# Tuning a minibinder for a Staphylothermus PaREP1 protein

The target is a PaREP1 family protein from Staphylothermus.

Target sequence: MPKIIKNIDKIIHHLRLALGKMEVARNAYKKHKQTRGLDMLTIVSALHGIPINHAILAEIYISSSNKEIDKSIKLLSKLEKNLLKNNQALHARYRKDLLELMNLMQLARNTSSIEEKYEIISRTISELSEFRNALEKYNI

Starting binder sequence: SEILRALLEAVQEERDDSEEDRRHIRALREEYEDDDDDDDDDDDDDIEDDIEFLRIIEDLFSLVIQILDELAILLRAAIAA

This is the structural model for those sequences.
Amino acid sequence: MPKIIKNIDKIIHHLRLALGKMEVARNAYKKHKQTRGLDMLTIVSALHGIPINHAILAEIYISSSNKEIDKSIKLLSKLEKNLLKNNQALHARYRKDLLELMNLMQLARNTSSIEEKYEIISRTISELSEFRNALEKYNI
Amino acid sequence: SEILRALLEAVQEERDDSEEDRRHIRALREEYEDDDDDDDDDDDDDIEDDIEFLRIIEDLFSLVIQILDELAILLRAAIAA
């Protein structure tokens, strides 16, 4: 398998992990809102002097999702540099697509709304999959 | 008694939700333990503190589950009487 395709699949993997962590964060915030913060975790943790609730858990999962997005940004930057070095014509052809992907990842990283962040990550996966398919045709 | 059976069902639901939450926290802790072995340029030196914090949360869920299991035993005994 071409190294570029393998690297794209690695980026997609990290973005899917980020997406799953956003799903868990959404569910934690939902539980926090539904219980109005009066759930067993919140009560037991407060009694033990460690005030933890489901909103704090959601923030933990969001932070972990951001780490996966950061890994994706690093890999995309490395992929662009390698493409520019090894195939300038192909880089020029897909320069706009690479820029759009980077902008989407940066936007996802900087978005605080769980629903918007989830949508941006999902869109980035879709566009990256289309980019993968386009590159795979050239390497046939 | 309908009230006691409704309470038992609610306790069991909260217990199952807490077990699912504990599984998610455990999975994240294990993920961070695997990342701690890697040569990682993520300059956050708090990974060991994050692992300890997740372990504390995991233990809190274990305590919640224990309390709910004991409450379920009491409710089943009350229903049987």
């Amino acid at each position: 398998m071409p190294k570029i395709i393998k690297n794209i699949d690695k980026i997609i993997h990290h973005l899917r992990l980020a997406l799953g962590k956003m799903e868990v964060a959404r569910n934690a915030y939902k539980k926090h809102k539904q219980t109005r913060g009066l759930d067993m975790l919140t009560i037991v943790s407060a009694l033990h002097g460690i005030p933890i609730n489901h909103a704090i858990l959601a923030e933990i999962y969001i932070s972990s999702s951001n780490k996966e997005i950061d890994k994706s940004i690093k890999l995309l930057s490395k992929l662009e540099k390698n493409l520019l070095k090894n195939n300038q014509a192909l880089h020029a052809r897909y320069r706009k697509d690479l820029l759009e992907l980077m902008n989407l990842m940066q936007l996802a990283r900087n978005t605080s709304s769980i629903e918007e962040k989830y949508e941006i990550i999902s869109r980035t996966i879709s566009e990256l999959s289309e980019f993968r398919n386009a590159l795979e045709k050239y390497n046939i | 008694s309908e009230i006691l059976r409704a309470l038992l069902e609610a306790v069991q639901e909260e217990r199952d939700d807490s077990e699912e939450d504990r599984r998610h926290i455990r999975a994240l802790r294990e993920e961070y333990e695997d990342d701690d072995d890697d040569d990682d340029d993520d300059d956050d030196d708090d990974i060991e503190d994050d692992i300890e914090f997740l372990r504390i949360i995991e233990d809190l869920f274990s305590l919640v589950i224990q309390i709910l299991d004991e409450l379920a035993i009491l409710l089943r005994a009350a229903i049987a009487a």

Every structure and effect described here is computed, and none comes from a binding measurement.

## Around the target's Met40 and Val44

Q: What do Glu31→Gly and Val64→Ala do? The binder's Glu31 forms a salt bridge with target Lys21 but sits near the like-charged Glu68, while its Val64 rests on target Met40 and Val44.

A: The mutant is predicted to bind about as well, so the starting sequence remains the working design. Ala64 keeps only Met40, and Gly31 has no steady contact. Losing an attraction and a repulsion together may roughly cancel out.

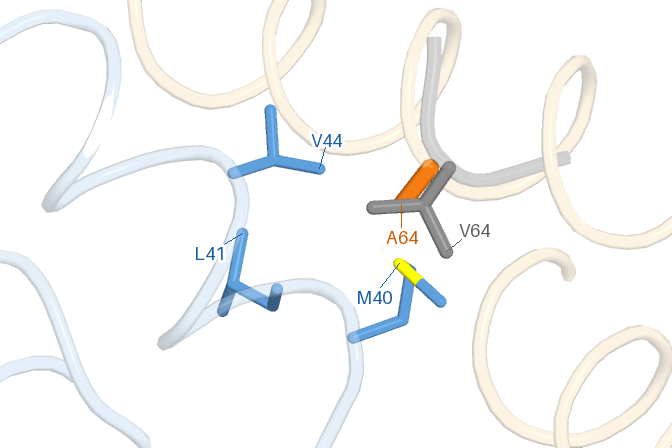
Binder swap Val64→Ala near target Met40, Leu41 and Val44, with the old side chain gray, the new one orange and target residues blue. Here and below, any dashes link polar atoms that lie close in one sampled model; the text follows the consensus of the predictions, so the two can differ.

Q: What about Val64→Pro with Asp35→Glu, in the binder's loop, where Asp35 pairs with target Lys71?

A: Predicted binding is far worse. Glu35 keeps the salt bridge and Pro64 still touches target Met40 and Val44, so those contacts don't explain it. Proline lacks the backbone NH a helix needs, and may distort the binder's second helix.

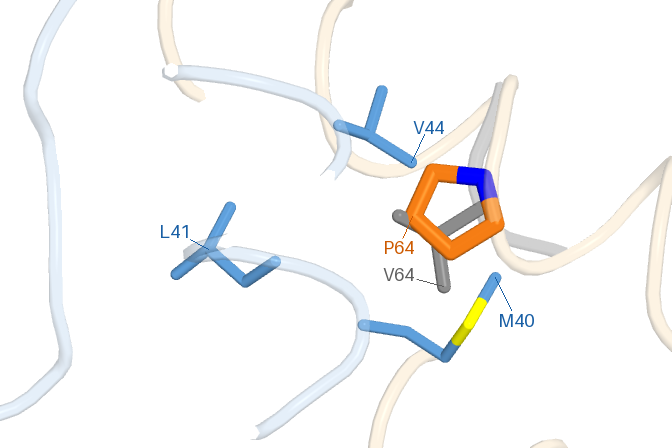
Val64→Pro beside target Met40, Leu41 and Val44.

Q: How do Glu13→Arg, Phe53→Gln and Ile67→Phe fare? In the binder, Glu13 has no steady partner, Phe53 lies against target Ile52 and Ile60, and Ile67 meets target Met40.

A: By the model, the likelihood of binding hardly changes, and the swaps are not kept. Arg13 stays free, Gln53 only grazes Ile60, and Phe67 still meets Met40. The ring at binder position 53 seems dispensable.

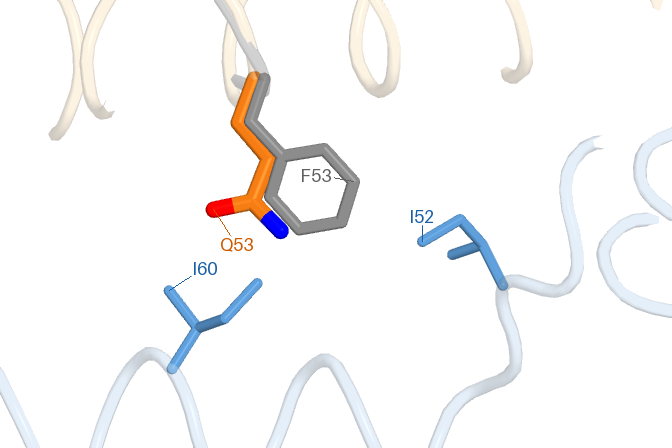
Phe53→Gln beside target Ile52 and Ile60.

Q: What follows from Asp17→His, Asp21→Lys and Leu63→Asp? Binder Asp17 brushes target Lys31, Asp21 forms a salt bridge with that lysine, and Leu63 covers target Val44 and His48.

A: This mutant is predicted to bind worse. His17 leans on Lys31, but the salt bridge is gone, and Asp63 hydrogen-bonds to His48 while giving up Val44. Either the reversed charge or the lost hydrophobic contact could be responsible.

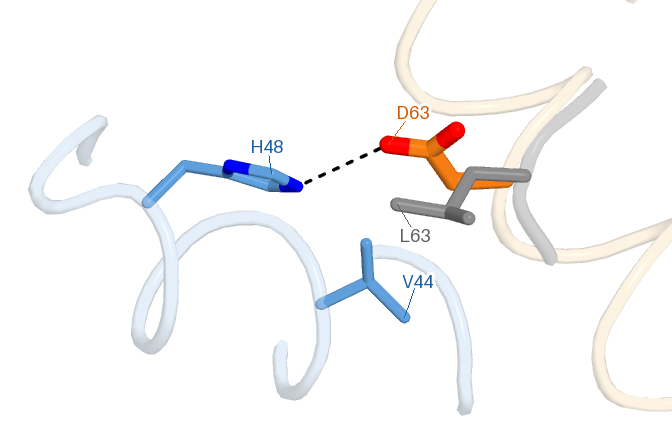
Leu63→Asp beside target Val44 and His48.

## Around the target's Tyr61

Q: Can the binder take Leu28→Arg and Asp42→Lys? Leu28, in its first helix, sits on target Tyr61, and Asp42 is a loop residue with no steady partner.

A: The model finds it much less likely to bind. Lys42 finds no partner either, while Arg28 leaves Tyr61 for target Ser64 and comes close to Lys67. Adding positive charge near this lysine-rich surface is probably unfavorable.

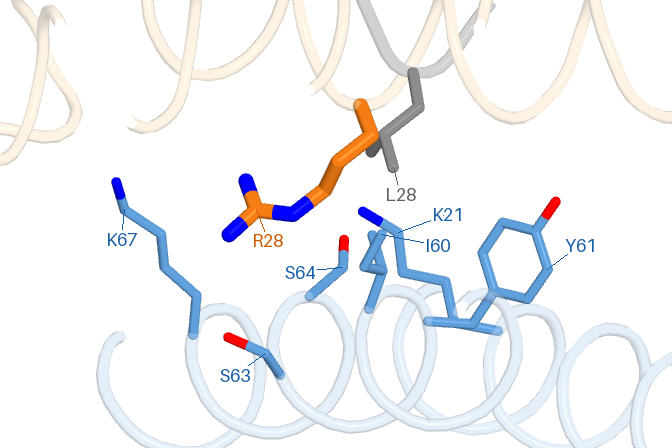
Leu28→Arg among target Lys21, Tyr61, Ser64 and Lys67.

Q: What happens with Leu54→Glu and Phe61→His? Binder Leu54 just reaches target Ile60, and Phe61 nestles against target Leu41, His54 and Leu57.

A: The pair is predicted to bind far worse. The binder shifts, with Glu54 against target Tyr61 and His61 keeping only Leu41. A smaller, more polar ring likely suits the leucines poorly, though the new glutamate may contribute.

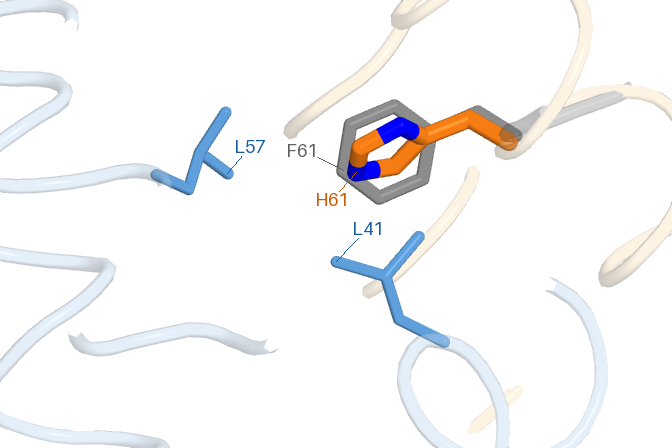
Phe61→His near target Leu41 and Leu57, with the old binder laid onto the new pose.

Q: And Ile25→Glu with Ile67→Phe? Binder Ile25 presses on target Tyr61 and makes a backbone hydrogen bond to it, while Ile67 touches target Met40.

A: Binding is much less likely, by the model. Glu25 still contacts and hydrogen-bonds to Tyr61, but the pose moves and binder Glu31 loses its bridge to target Lys21. Phe67 was tolerated earlier, so suspicion falls on placing a charge against the aromatic ring.

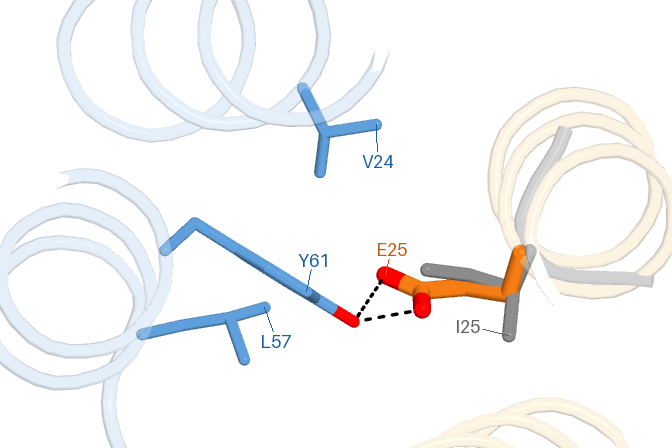
Ile25→Glu near target Val24, Leu57 and Tyr61, with the old binder laid onto the new pose.

## From the target's Met40 to its Ile50 loop

Q: What do Tyr32→Asp and Leu68→Tyr bring? Binder Tyr32 skims target Ser64 and Lys67, and Leu68 lies on target Met40.

A: The mutant is predicted to bind better and becomes the working design. Tyr68 stays on Met40 and Asp32 only grazes Lys67, so the contacts reveal little. Aromatic rings pair well with methionine, and an acid suits nearby lysines, but neither swap can be credited alone.

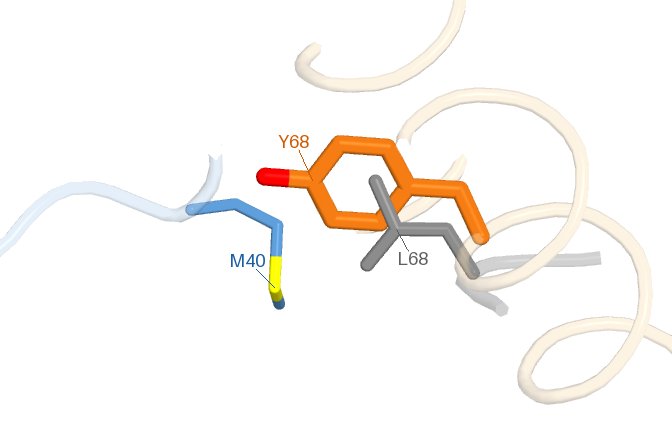
Leu68→Tyr beside target Met40.

Q: Next come His24→Tyr, Ile56→Thr and Leu60→Phe. Binder His24 touches target Val24 and Tyr61, Ile56 touches target Ile50, and Leu60 sits on target Ser45. How do they do?

A: Far worse binding is predicted. Tyr24 keeps the same partners, Thr56 lets go, and Phe60 spreads across target Leu41, Val44, Ser45, Ile50 and Ile52. Binder Phe53, Ile57 and Phe61 each lose a contact, suggesting that the larger ring wedges its neighbors away.

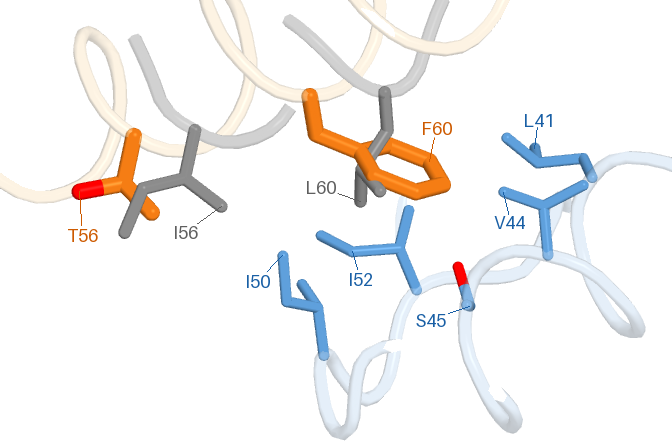
Leu60→Phe and Ile56→Thr near target Leu41, Val44, Ser45, Ile50 and Ile52.

Q: What comes of Asp17→Pro, Asp50→His and Phe53→Tyr? Binder Asp17 is at the edge of target Lys31, Asp50 pairs with target Lys67, and Phe53 covers target Ile52 and Ile60.

A: The model makes this mutant far less likely to bind and cannot place it reliably. A proline within the first helix and the removal of a salt-bridging acid are both plausible causes.

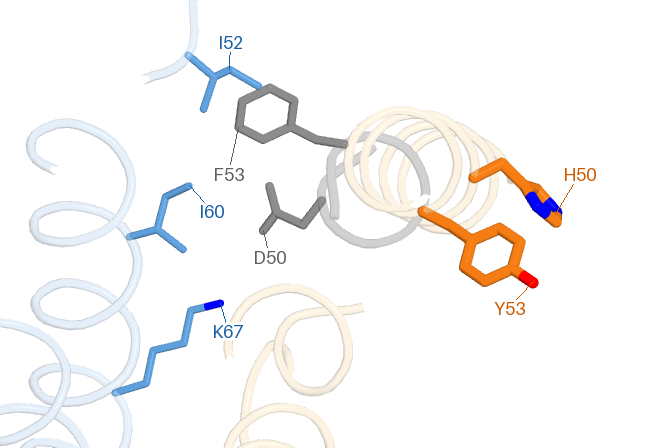
Phe53→Tyr and Asp50→His near target Ile52, Ile60 and Lys67, with the mutant laid onto the earlier pose.

Q: How about His24→Lys, Phe61→Gln and Leu63→Asn? Binder His24 contacts target Val24 and Tyr61, Phe61 contacts target Leu41, His54 and Leu57, and Leu63 contacts target Val44 and His48.

A: Together they are predicted to bind worse. In a shifted pose, Lys24 and Gln61 hardly reach the target, and Asn63 hydrogen-bonds to His48 but loses Val44. New salt bridges from binder Asp17 and Asp32 apparently fail to repay the lost hydrophobic packing.

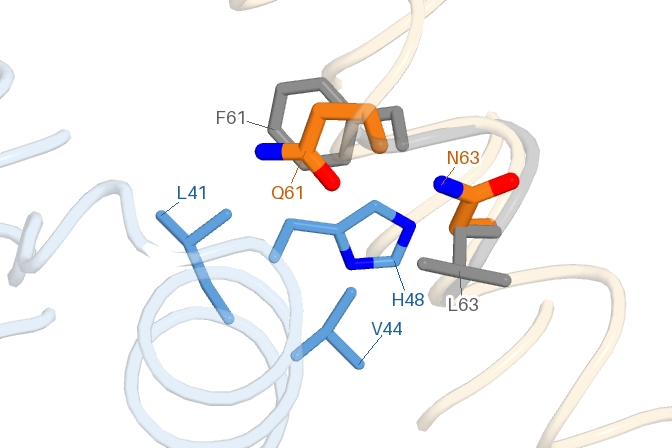
Leu63→Asn and Phe61→Gln near target Leu41, Val44 and His48, with the old binder laid onto the new pose.

Q: What if Leu60→Phe comes with Asp17→Ser? Binder Leu60 rests on target Ser45, and Asp17 lightly touches target Lys31.

A: This one is predicted to bind much worse, and no dependable pose emerges. Since Asp17 contributes so little contact, crowding by Phe60 is the likelier cause.

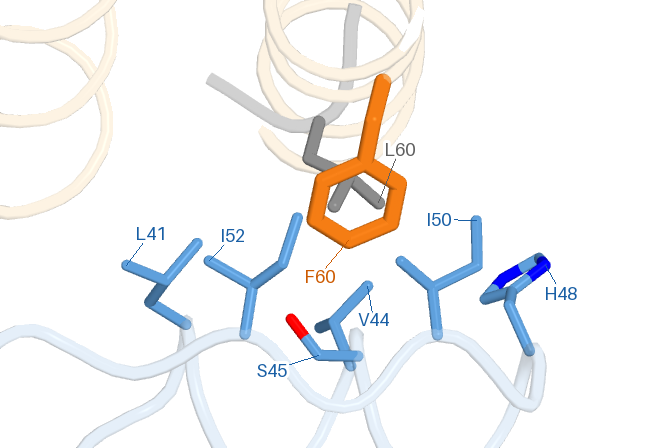
Leu60→Phe among target Leu41, Val44, Ser45, His48, Ile50 and Ile52.

Q: And if Leu60→Phe comes with Val64→Ala, one helical turn away? The old binder residues cover target Ser45, and Met40 and Val44, respectively.

A: The likelihood of binding drops sharply in the model, and the binder's placement is uncertain. Ala64 was tolerated in an earlier mutant, which again points to Phe60. A smaller neighbor doesn't seem to make room for it.

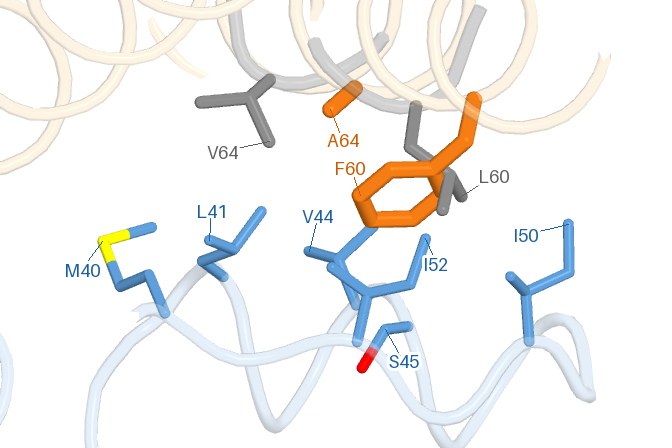
Leu60→Phe and Val64→Ala near target Met40, Leu41, Val44, Ser45, Ile50 and Ile52.

## The target's Gly20 to Val24 stretch and the hydrophobic face

Q: What do Leu28→Glu, Ile57→Trp and Val64→Phe do? Binder Leu28 meets target Tyr61, Ile57 meets target Ile52 and Leu57, and Val64 meets target Met40 and Val44.

A: The trio is predicted to bind far worse, with no trustworthy pose to inspect. Two bulky rings may overfill the interface, and Glu28 puts a charge at a hydrophobic contact. These effects cannot be separated.

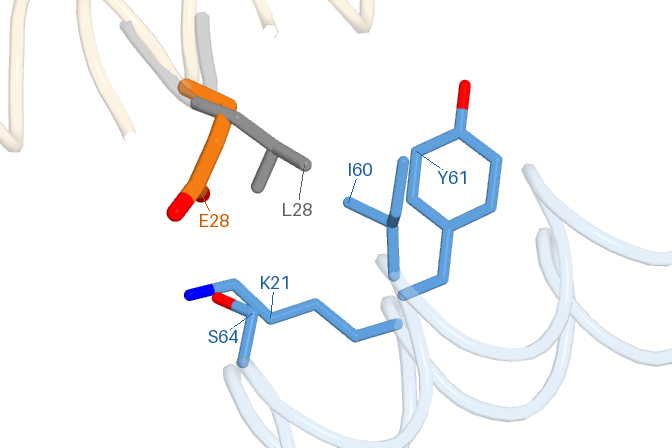
Leu28→Glu near target Lys21, Ile60, Tyr61 and Ser64, with the mutant laid onto the earlier pose.

Q: How does the binder respond to His24→Tyr, Phe53→Arg and Leu54→Ala? Its His24 lies on target Val24 and Tyr61, Phe53 lies on target Ile52 and Ile60, and Leu54 grazes that same Ile60.

A: It is more likely to bind, by the model, and all three swaps join the working design. The pose shifts, laying Tyr24 across target Gly20, Glu23 and Val24. Arg53 keeps Ile60, and Ala54 brushes target Tyr61. Binder Leu28 moves onto Gly20, and Asp17 gains a salt bridge to target Lys31.

Glycine's lack of a side chain may give the tyrosine a flat place to lie. Still, Tyr24 also appeared in a poor mutant alongside Phe60, and the gain belongs to the set.

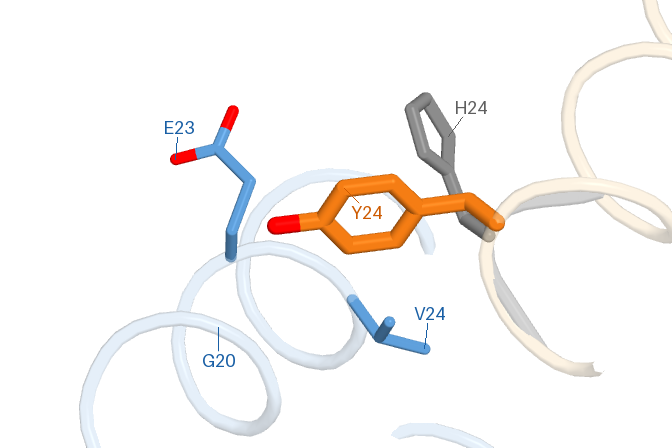
His24→Tyr near target Gly20, Glu23 and Val24, with the old binder laid onto the new pose.

Q: From there, what about Asp17→Ser, Asp32→Tyr and Leu60→Phe? Binder Asp17 and Asp32 now pair with target Lys31 and Lys21, with Asp32 also near target Glu68. Leu60 remains on target Ser45.

A: Predicted binding is much worse, and the model settles on no clear pose. Removing both acids probably compounds the trouble with Phe60.

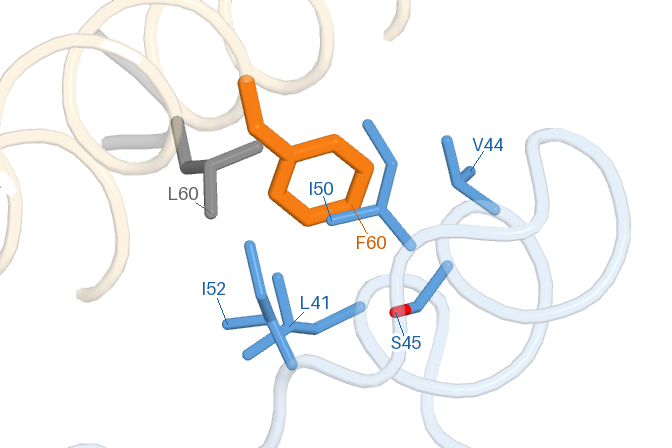
Leu60→Phe among target Leu41, Val44, Ser45, Ile50 and Ile52.

Q: What is the effect of Tyr24→Ala, Leu60→Phe and Phe61→Leu? Binder Tyr24 covers target Gly20, Glu23 and Val24, Leu60 touches target Ser45, and Phe61 touches target Leu57.

A: By the model, the mutant is far less likely to bind, and its position is unresolved. Shrinking the adjacent residue does not rescue Phe60, though losing the tyrosine ring may also hurt.

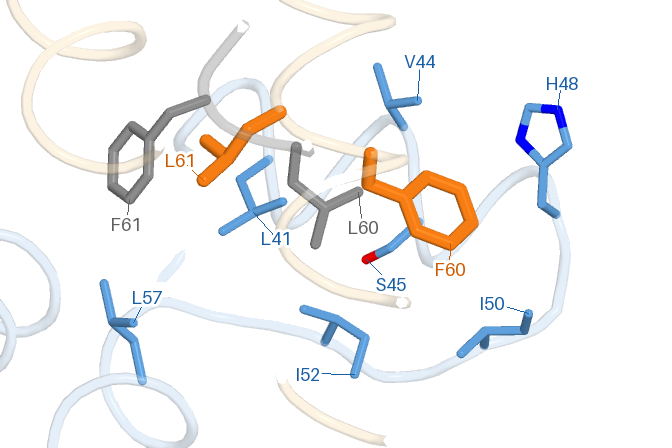
Leu60→Phe and Phe61→Leu near target Leu41, Val44, Ser45, Ile50, Ile52 and Leu57.

Q: How do Tyr24→Phe, Asp40→Tyr and Leu60→Gln compare? Binder Tyr24 spans target Gly20, Glu23 and Val24, Asp40 in the loop has no steady partner, and Leu60 sits on target Ser45.

A: They are predicted to bind far worse. The binder moves, bringing Phe24 to target Tyr61 and Gln60 to target Ile50 and Pro51, while Tyr40 stays free. Both salt bridges to target Lys31 vanish. Glutamine may be too polar for leucine's place, but the missing tyrosine hydroxyl could matter too.

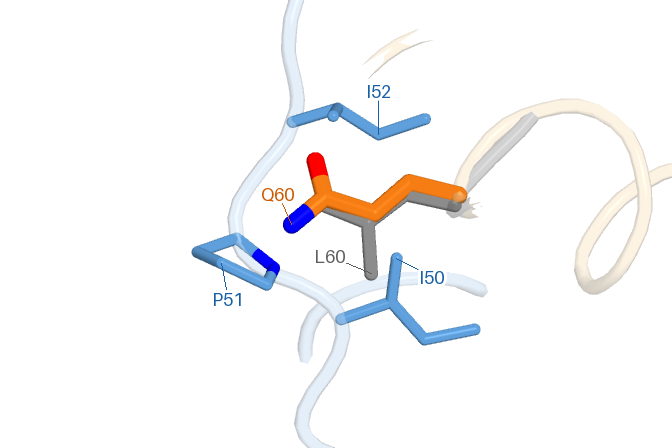
Leu60→Gln near target Ile50, Pro51 and Ile52, with the old binder laid onto the new pose.

Q: What about just Asp32→Tyr and Leu60→Phe? Binder Asp32 bridges to target Lys21 near Glu68, and Leu60 contacts target Ser45.

A: Much worse binding is again predicted, without a reliable pose. Keeping binder Asp17 is not enough. Phe60 is never tested alone, but every mutant carrying it falls far behind.

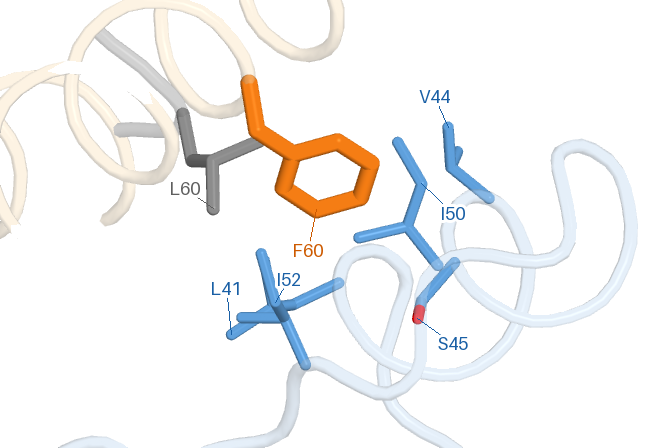
Leu60→Phe beside target Leu41, Val44, Ser45, Ile50 and Ile52.

## The whole interface

The best design carries His24→Tyr, Tyr32→Asp, Phe53→Arg, Leu54→Ala and Leu68→Tyr. It is predicted to bind better than the start, with a confidently modelled interface.

Final binder sequence: SEILRALLEAVQEERDDSEEDRRYIRALREEDEDDDDDDDDDDDDDIEDDIERARIIEDLFSLVIQIYDELAILLRAAIAA

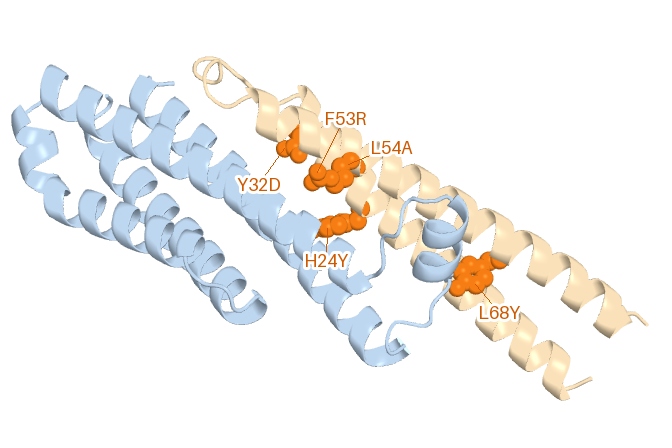
The final complex, with the target pale blue, the binder pale orange and the changed side chains as orange spheres.

The predictions favor a well-fitted hydrophobic face on the binder's second helix. Leu60 sits on target Ser45, flanked by Ile56, Ile57, Phe61, Leu63 and Val64, which cover target Ile50, Ile60, Leu57, Val44 and Leu41. Binder Ile67 and Tyr68 meet target Met40. Position 53 is more forgiving, accepting glutamine or arginine.

On the binder's first helix, they favor tyrosine at 24 and hydrophobic residues at 25 and 28, facing target Gly20, Val24 and Tyr61. Acids complement the target's lysines: binder Asp17 and Asp21 pair with Lys31, Asp32 with Lys21 and Asp50 with Lys67, while the acidic loop reaches Lys10, Lys74 and Lys78.

Judging from these combined swaps, the predictions argue against phenylalanine or glutamine at binder position 60, charges at 25 and 28, polar residues at 61 and 63, and proline within either helix.